Side-chain requirements of a nanobody interface with Moritella BolA

The binding site on BolA, a DNA-binding transcriptional regulator from Moritella, poses a mixed chemical problem. Its helices present hydrophobic side chains among charged and polar ones, while a neighbouring strand offers backbone groups for hydrogen bonding. A binder has to cover the former without leaving buried polar groups unpaired. All structures and binding outcomes described here come from a structure prediction model, not from measurement.

Target sequence: MSLGNDIKQQLLASFDIQHLDVICDSHKHNVPPGTEIHFSVVIVTAEFEGKMLIARHRMVNTALVAQFEAGIHALSIHAYTPEQWAKKNDQDQKVPTSPDCLG

Starting nanobody sequence: QVQLVETGGGLVQPGGSLRLSCTASGFTFSDGYMYWVRQAPGKGLEWLSEIDFEDGFISYADSVKGRFTISRDNAKNTLYLQMNSLQPDDTAVYFCAKVDSFIIYRGRLEEYWGQGTQVTVSS

Co-folded model of the target and the binder:
Amino acid sequence: MSLGNDIKQQLLASFDIQHLDVICDSHKHNVPPGTEIHFSVVIVTAEFEGKMLIARHRMVNTALVAQFEAGIHALSIHAYTPEQWAKKNDQDQKVPTSPDCLG
Amino acid sequence: QVQLVETGGGLVQPGGSLRLSCTASGFTFSDGYMYWVRQAPGKGLEWLSEIDFEDGFISYADSVKGRFTISRDNAKNTLYLQMNSLQPDDTAVYFCAKVDSFIIYRGRLEEYWGQGTQVTVSS
């Protein structure tokens, strides 16, 4: 089971999720598989309502402590309420920004 | 060296207005987000407003919605908080904070805080 699938399953178990994307960015770089693990997450839940972005990021980080120990080097988090997600790009809902991975 | 400096605090009468500034050095407002919080005497931190530099989303706590306005001037690397209709319970030390990107490295966010500026609302 891939680390990306582990991340997805852990987030689904930790939050009441309306939308979730988990994207591994490590394969965009010219490195051996499994040597650098960078992920982007888009997570949408009503549980983020009334919470500032730092609190949302800490909630996700806490949920994924085992996955960070298993090898996540960097995690890009795009955390929205359902209302914010609906406003994001009106027509298209996609990961807003992923940093390029090196390694 | 990354640094945030708040200015614009002071003593104001009830119903008055102040504009706080948070000037950044050592980075630019290109990624991440900034927010304003306050700490009233003997109380914990209260989140007030935030701005997401990627998406442009702005949020306010209900306690300040309609009275406070967050804004930015990217050329000056400065975040503002315009505070209107101030009341004695707005008395607090006001801080700005920056999260430099949306990225957690090895379980840690990169977060920066200013020193705070005192706002006192009293007749």
């Amino acid at each position: 089971m891939s680390l990306g699938n582990d991340i997805k399953q852990q987030l689904l178990a930790s939050f009441d999720i309306q939308h979730l994307d988990v994207i591994c960015d490590s394969h965009k770089h010219n490195v051996p598989p499994g040597t650098e693990i960078h992920f982007s997450v888009v997570i949408v839940t009503a549980e983020f309502e009334g919470k500032m972005l730092i609190a949302r990021h800490r909630m996700v980080n806490t949920a994924l402590v085992a996955q960070f120990e298993a090898g996540i080097h960097a995690l890009s988090i795009h955390a929205y309420t359902p209302e914010q997600w609906a406003k994001k790009n009106d027509q298209d809902q996609k990961v807003p920004t992923s940093p390029d991975c090196l390694g | 060296q990354v640094q945030l400096v708040e200015t614009g605090g002071g003593l104001v009468q009830p119903g008055g207005s102040l504009r706080l500034s948070c000037t950044a050095s050592g980075f630019t407002f290109s990624d991440g987000y900034m927010y304003w919080v306050r700490q009233a005497p003997g109380k914990g931190l209260e989140w007030l407003s935030e701005i997401d530099f990627e998406d442009g989303f702005i949020s306010y706590a209900d306690s300040v919605k309609g009275r406070f306005t967050i804004s930015r001037d990217n050329a000056k690397n400065t975040l503002y908080l315009q505070m209107n209709s101030l009341q004695p319970d707005d008395t607090a030390v006001y801080f700005c904070a920056k999260v430099d990107s949306f990225i957690i490295y090895r379980g840690r966010l990169e977060e920066y805080w200013g020193q705070g500026t005192q706002v006192t609302v009293s007749s």

Residues are numbered sequentially along each chain, not by an antibody scheme. In the starting design, which is the first running best, binder Tyr33, Tyr35, Trp47 and Glu50 gather around target Met52, Leu53 and Ile54. The binder's CDR2 loop reaches target Tyr80, and its CDR3 loop pairs with the backbone of target His73, Leu75 and Ile77.

The first design examines I104L in CDR3, and predicted binding is essentially unaffected. Leucine, like isoleucine, rests against target Asn61, Phe68 and Ile77 and keeps the backbone hydrogen bond with Leu75. The site appears to accept either branching pattern, and the running best keeps isoleucine.

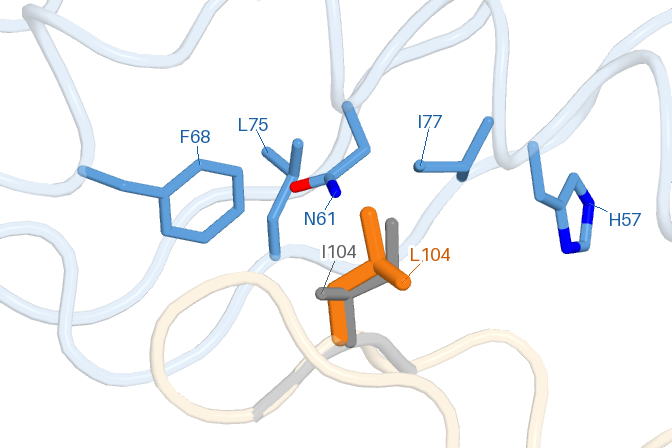
I104L is shown near target Asn61, Phe68, Leu75 and Ile77, with the old side chain gray, the new one orange and target residues blue. Only one of the repeated predictions is pictured each time, with dashes for its possible hydrogen bonds; the discussion ignores those that don't recur across predictions.

For the F57Y variant, the prediction is weaker binding. Binder Phe57 in CDR2 lies against target Tyr80, Gln84 and Lys88, whereas the variant cannot be placed reliably. The added hydroxyl may be difficult to accommodate there, and the mutation is dropped.

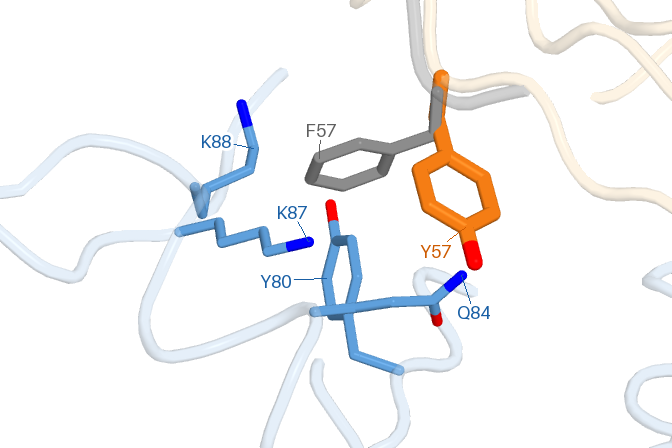
F57Y is overlaid on the earlier pose beside target Tyr80, Gln84, Lys87 and Lys88.

The model indicates that G107F weakens the interface. Binder Gly107 in CDR3 hydrogen bonds through its backbone to target Asn61, and with phenylalanine no dependable arrangement emerges. A large ring could crowd the target or disfavor a loop shape that glycine allows. Glycine stays.

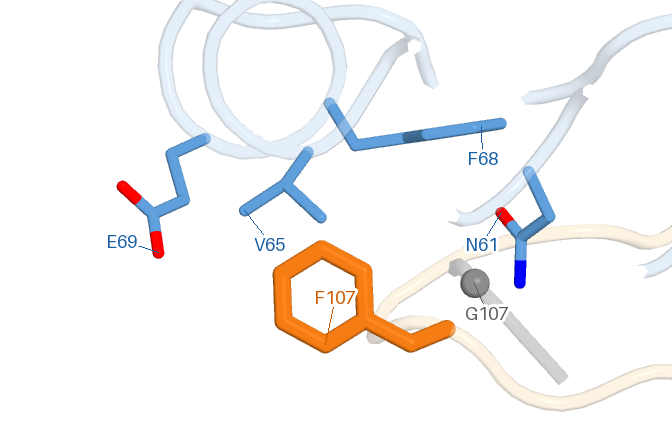
G107F is shown with target Asn61, Val65, Phe68 and Glu69.

If R106H is made, the running best is expected to be matched as a binder. Both residues at this CDR3 position form a backbone hydrogen bond and a further hydrogen bond with target His73. Histidine also leans against that residue, without evident benefit, so arginine is retained.

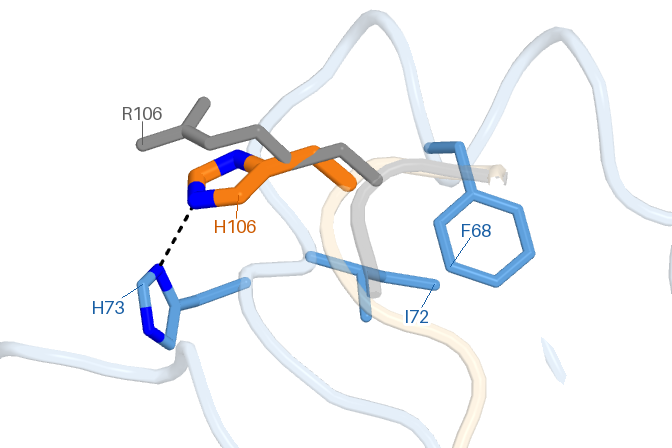
R106H is shown with target Phe68, Ile72 and His73.

In this model, F102H appears to leave the binder better at binding the target. Either ring at this CDR3 position contacts target His57, and the backbone bond with Ile77 persists, while binder Phe57 loses contact with target Lys88. These contacts do not explain the gain, although a smaller, more polar ring may suit the partly polar surroundings. This design becomes the running best.

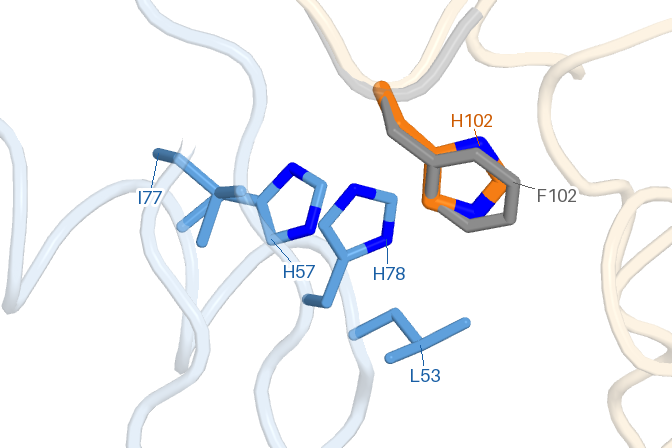
F102H is shown with target Leu53, His57, Ile77 and His78.

The next design examines E50F, and predicted binding is greatly diminished. Binder Glu50 in CDR2 touches target Met52 and Leu53 and hydrogen bonds to the Leu53 backbone. The variant has no reliable placement, plausibly because phenylalanine adds bulk and cannot accept that bond. Glutamate is kept.

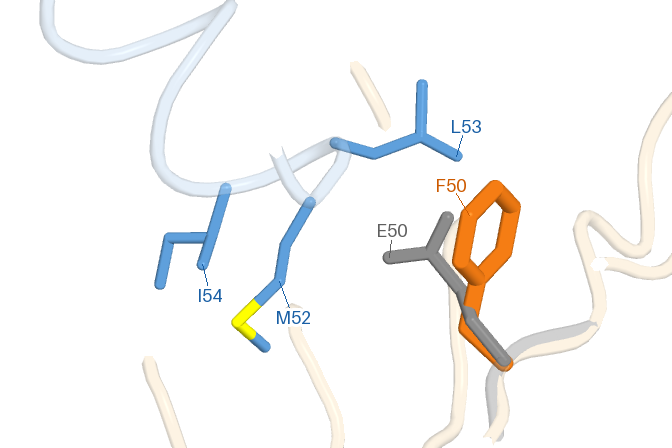
E50F is overlaid on the earlier pose beside target Met52, Leu53 and Ile54.

For the variant combining D52L, Y105N and R106K, the prediction is much weaker binding. In the running best, binder Asp52 in CDR2 contacts target Leu53, while Tyr105 and Arg106 in CDR3 engage target Ala74 and His73, respectively. The model cannot position the variant with confidence, and the loss cannot be assigned to one mutation. All three are discarded.

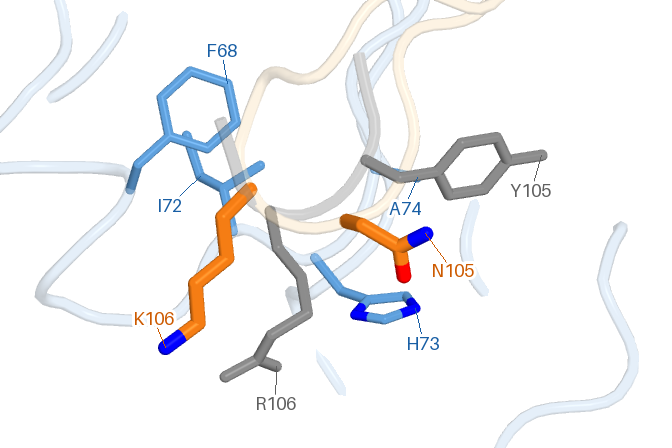
R106K and Y105N are shown with target Phe68, Ile72, His73 and Ala74.

The model indicates that Y33F leaves the interface about as strong as before. In the current running best, binder Tyr33 in CDR1 sits against target Leu53, Ile54 and His57, and phenylalanine does the same. The hydroxyl therefore seems dispensable in this background, but removing it gains nothing and tyrosine remains.

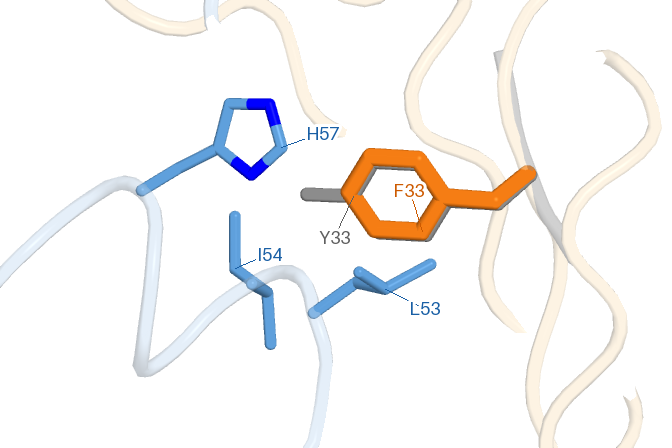
Y33F is shown with target Leu53, Ile54 and His57.

If Y35R is made, the running best is expected to remain by far the better binder. Binder Tyr35 in CDR1 covers target Met52 and Ile54, and the arginine variant finds no well-defined position. A flexible, charged side chain is probably a poor substitute for a ring over these hydrophobic residues.

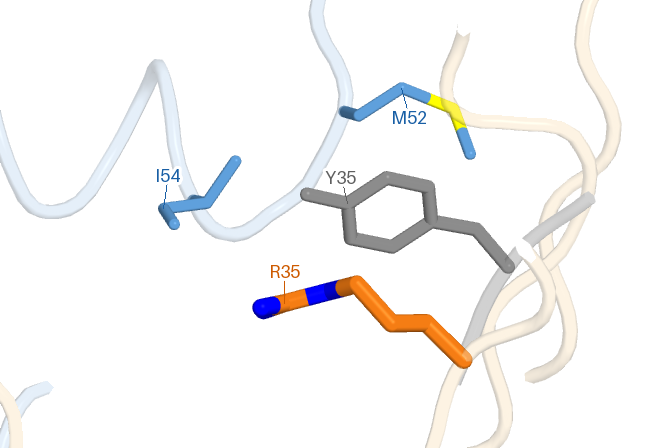
Y35R is shown with target Met52 and Ile54.

In this model, E50D, F57H and V99W together appear to leave the binder much worse at binding the target. Beforehand, binder Glu50 bonds to the target Leu53 backbone, Phe57 meets target Tyr80 and Gln84, and Val99 in CDR3 only grazes target Ile54. No trustworthy complex is obtained afterwards. Aspartate's shorter reach, histidine's polarity or tryptophan's bulk could each contribute, and none is adopted.

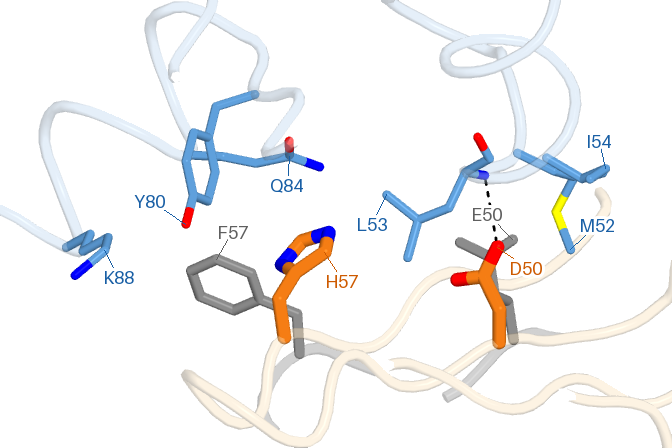
E50D and F57H are shown with target Met52, Leu53, Ile54, Tyr80, Gln84 and Lys88.

Here I103T is examined, and predicted binding is enhanced. Binder Ile103 in CDR3 contacts target Ala74 and Ser76, whereas threonine contacts Ala74 and Leu75 and hydrogen bonds to Ser76. Threonine preserves the beta branching that suits an extended backbone and gives the serine a polar partner, which probably accounts for the gain. I103T joins F102H in the running best.

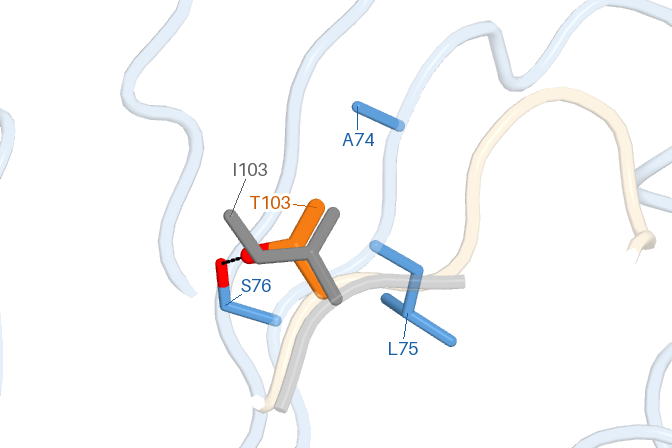
I103T is shown with target Ala74, Leu75 and Ser76.

For the CDR3 variant carrying I104Y, R106S and E111Y, the prediction is much weaker binding. Binder Tyr104 gains packing and a hydrogen bond with target His57 but gives up Phe68. Binder Ser106 keeps only the backbone bond with target His73, and Tyr111 trades a salt bridge with target Arg58 for a marginal touch on Ile54. Contacts also shift elsewhere, with binder Trp47 leaving target Met52. The losses seem to outweigh the new contacts, though their shares are unknown, and the set is dropped.

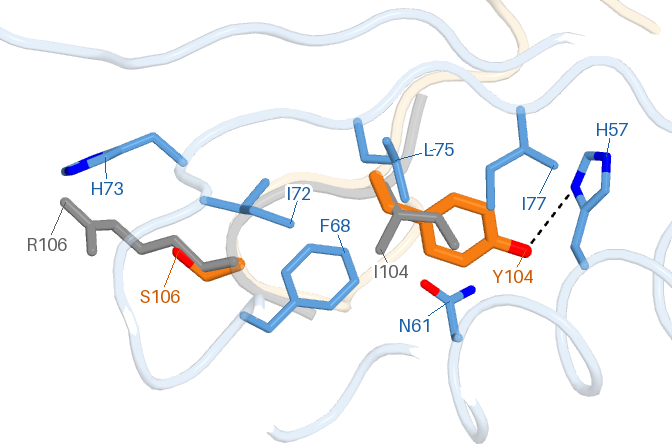
I104Y and R106S are shown with target His57, Asn61, Phe68, His73, Leu75 and Ile77.

The model indicates that S30T, D100L and I104L together strengthen the interface. Binder positions 30 in CDR1 and 100 in CDR3 make no persistent target contact before or after, and Leu104 reproduces the contacts of isoleucine. Elsewhere, binder Phe57 regains target Lys88, and binder Thr103 adds packing against target Ser76. Since I104L alone is neutral in the starting design, an indirect effect on loop shape is plausible, but no single mutation can be credited. All three are carried forward.

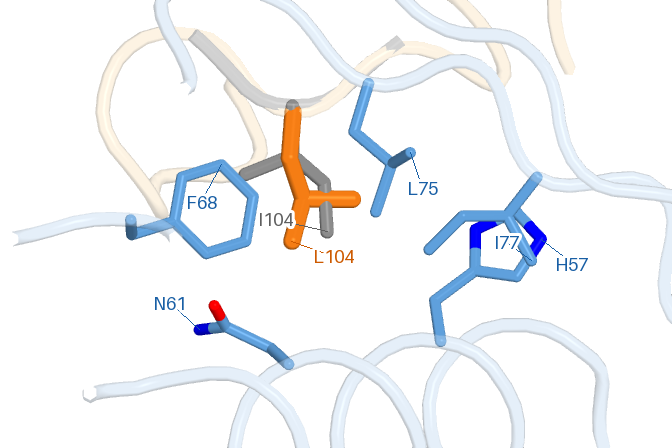
I104L is shown with target His57, Asn61, Phe68, Leu75 and Ile77.

If Y33V is made, the running best is expected to remain much the better binder. Binder Tyr33 now lies against target Leu53, Ile54 and His57 and hydrogen bonds to His57 and the Ile54 backbone. Valine reaches only Leu53, and nearby contacts rearrange, with binder His102 losing target His57 and binder Leu109 losing target Ile54. Given the earlier tolerance of phenylalanine, the missing ring is a likelier cause than the missing hydroxyl.

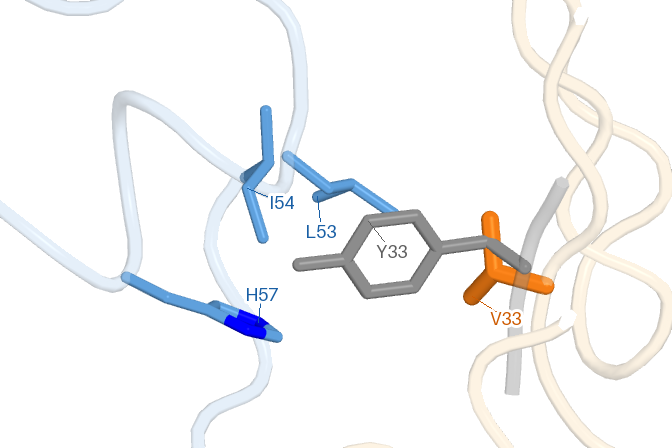
Y33V is shown with target Leu53, Ile54 and His57.

In this model, D31T appears to leave the binder no better or worse at binding the target. Neither residue at this CDR1 position has a lasting target contact. Binder Tyr35 loses target Met52, and binder Leu109 loses target Ile54 and His57, at no evident cost. The running best is unchanged.

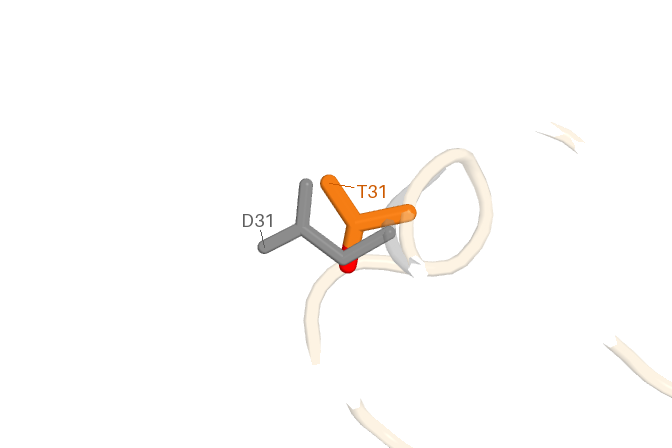
D31T is shown with no target residue close enough to be drawn.

Here Y33N, Y35N and D52R are examined together, and predicted binding is sharply diminished. The original binder residues collectively cover target Met52, Leu53, Ile54 and His57, and the variant has no reliable binding geometry. Replacing both rings with small amides probably uncovers the hydrophobic patch, although the charge reversal at binder position 52 may also matter. The set is discarded.

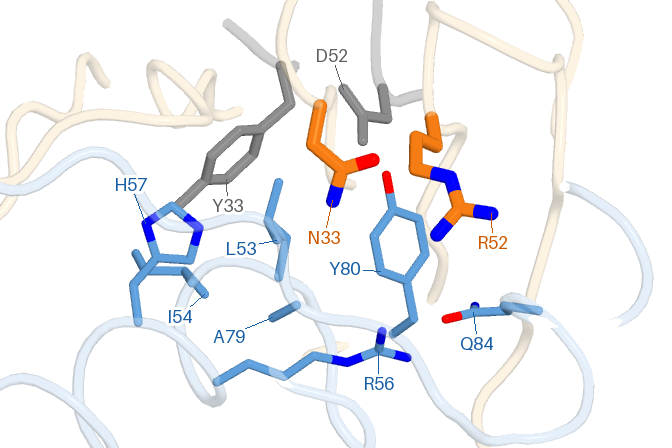
Y33N and D52R are shown with target Leu53, Ile54, Arg56, His57 and Tyr80.

For the D52F variant, the prediction is much weaker binding. Phenylalanine contacts target Leu53 as aspartate does, and the only contact lost is between binder Phe57 and target Lys87. This hardly explains so large a decline. The small size or charge of aspartate may help organize CDR2, and it is retained.

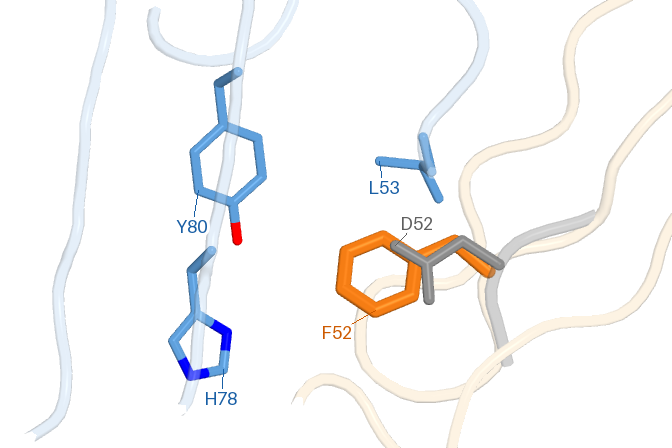
D52F is shown with target Leu53, His78 and Tyr80.

The model indicates that S59T leaves the interface intact, with no gain in binding. Serine and threonine at this CDR2 position both merely brush target Gln84, so the extra methyl group presumably has little to act on. Serine stays.

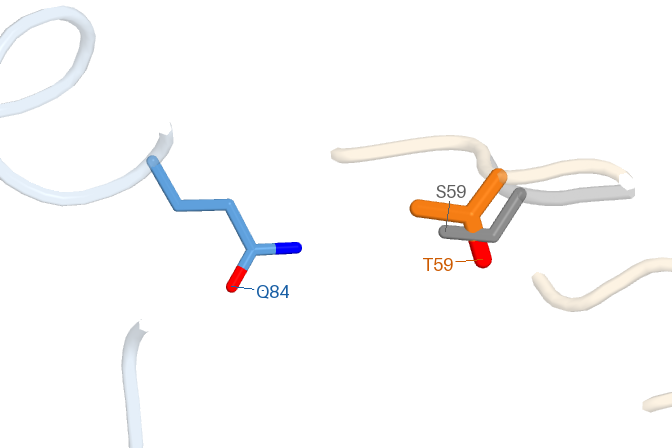
S59T is shown with target Gln84.

If R106S is made, the running best is expected to remain the better binder. Serine preserves the backbone bond with target His73 but no longer packs against it, and binder Phe57 loses target Lys87 and Lys88. Since histidine is tolerated here in the starting design, reach toward target His73 seems to matter more than positive charge.

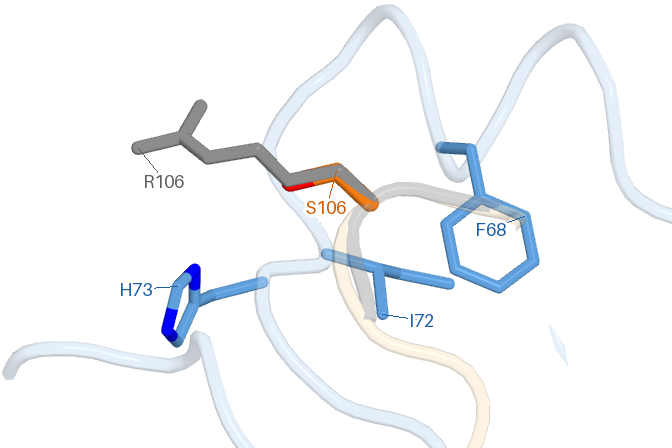
R106S is shown with target Phe68, Ile72 and His73.

The best design overall carries S30T, D100L, F102H, I103T and I104L. It is predicted to bind far better than the starting nanobody, with moderate confidence in the modelled interface.

Final sequence: QVQLVETGGGLVQPGGSLRLSCTASGFTFTDGYMYWVRQAPGKGLEWLSEIDFEDGFISYADSVKGRFTISRDNAKNTLYLQMNSLQPDDTAVYFCAKVLSHTLYRGRLEEYWGQGTQVTVSS

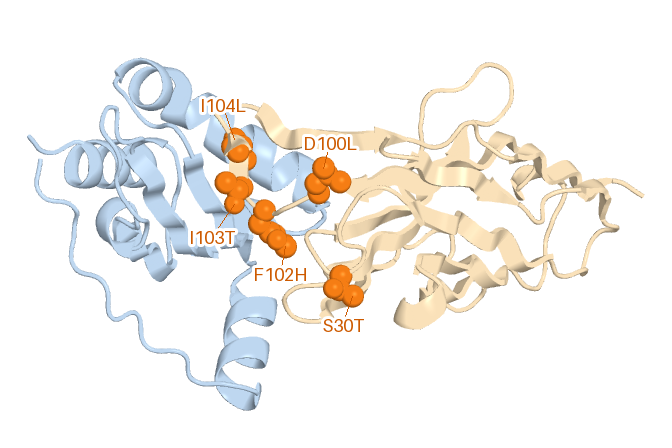
The whole final complex is shown with the target pale blue, the binder pale orange and the side chains that differ from the start as orange spheres.

The predictions favor a binder whose CDR3 backbone, at positions 102, 104 and 106, pairs with target Ile77, Leu75 and His73. Along that stretch they prefer histidine to phenylalanine at 102, and threonine at 103, where it can hydrogen bond to target Ser76. Position 104 suits leucine or isoleucine against target Phe68, and 106 suits arginine or histidine, either of which reaches target His73. Glycine is preferred to phenylalanine at 107. The best design also has binder Thr30 and Leu100 and a salt bridge from binder Glu111 to target Arg58, although none of these is tested alone.

Over target Met52, Leu53 and Ile54, the predictions favor an aromatic ring at binder position 33, tyrosine at 35, glutamate at 50 to bond with the backbone, and aspartate at 52. Phenylalanine at binder position 57 is preferred to tyrosine against target Tyr80. The changes to avoid, on this evidence, are small side chains at 33 or 106, a positive charge at 35, and bulky rings at 50, 52 or 107. This target appears to reward hydrophobic cover only where it leaves the neighbouring polar contacts and loop shapes in place.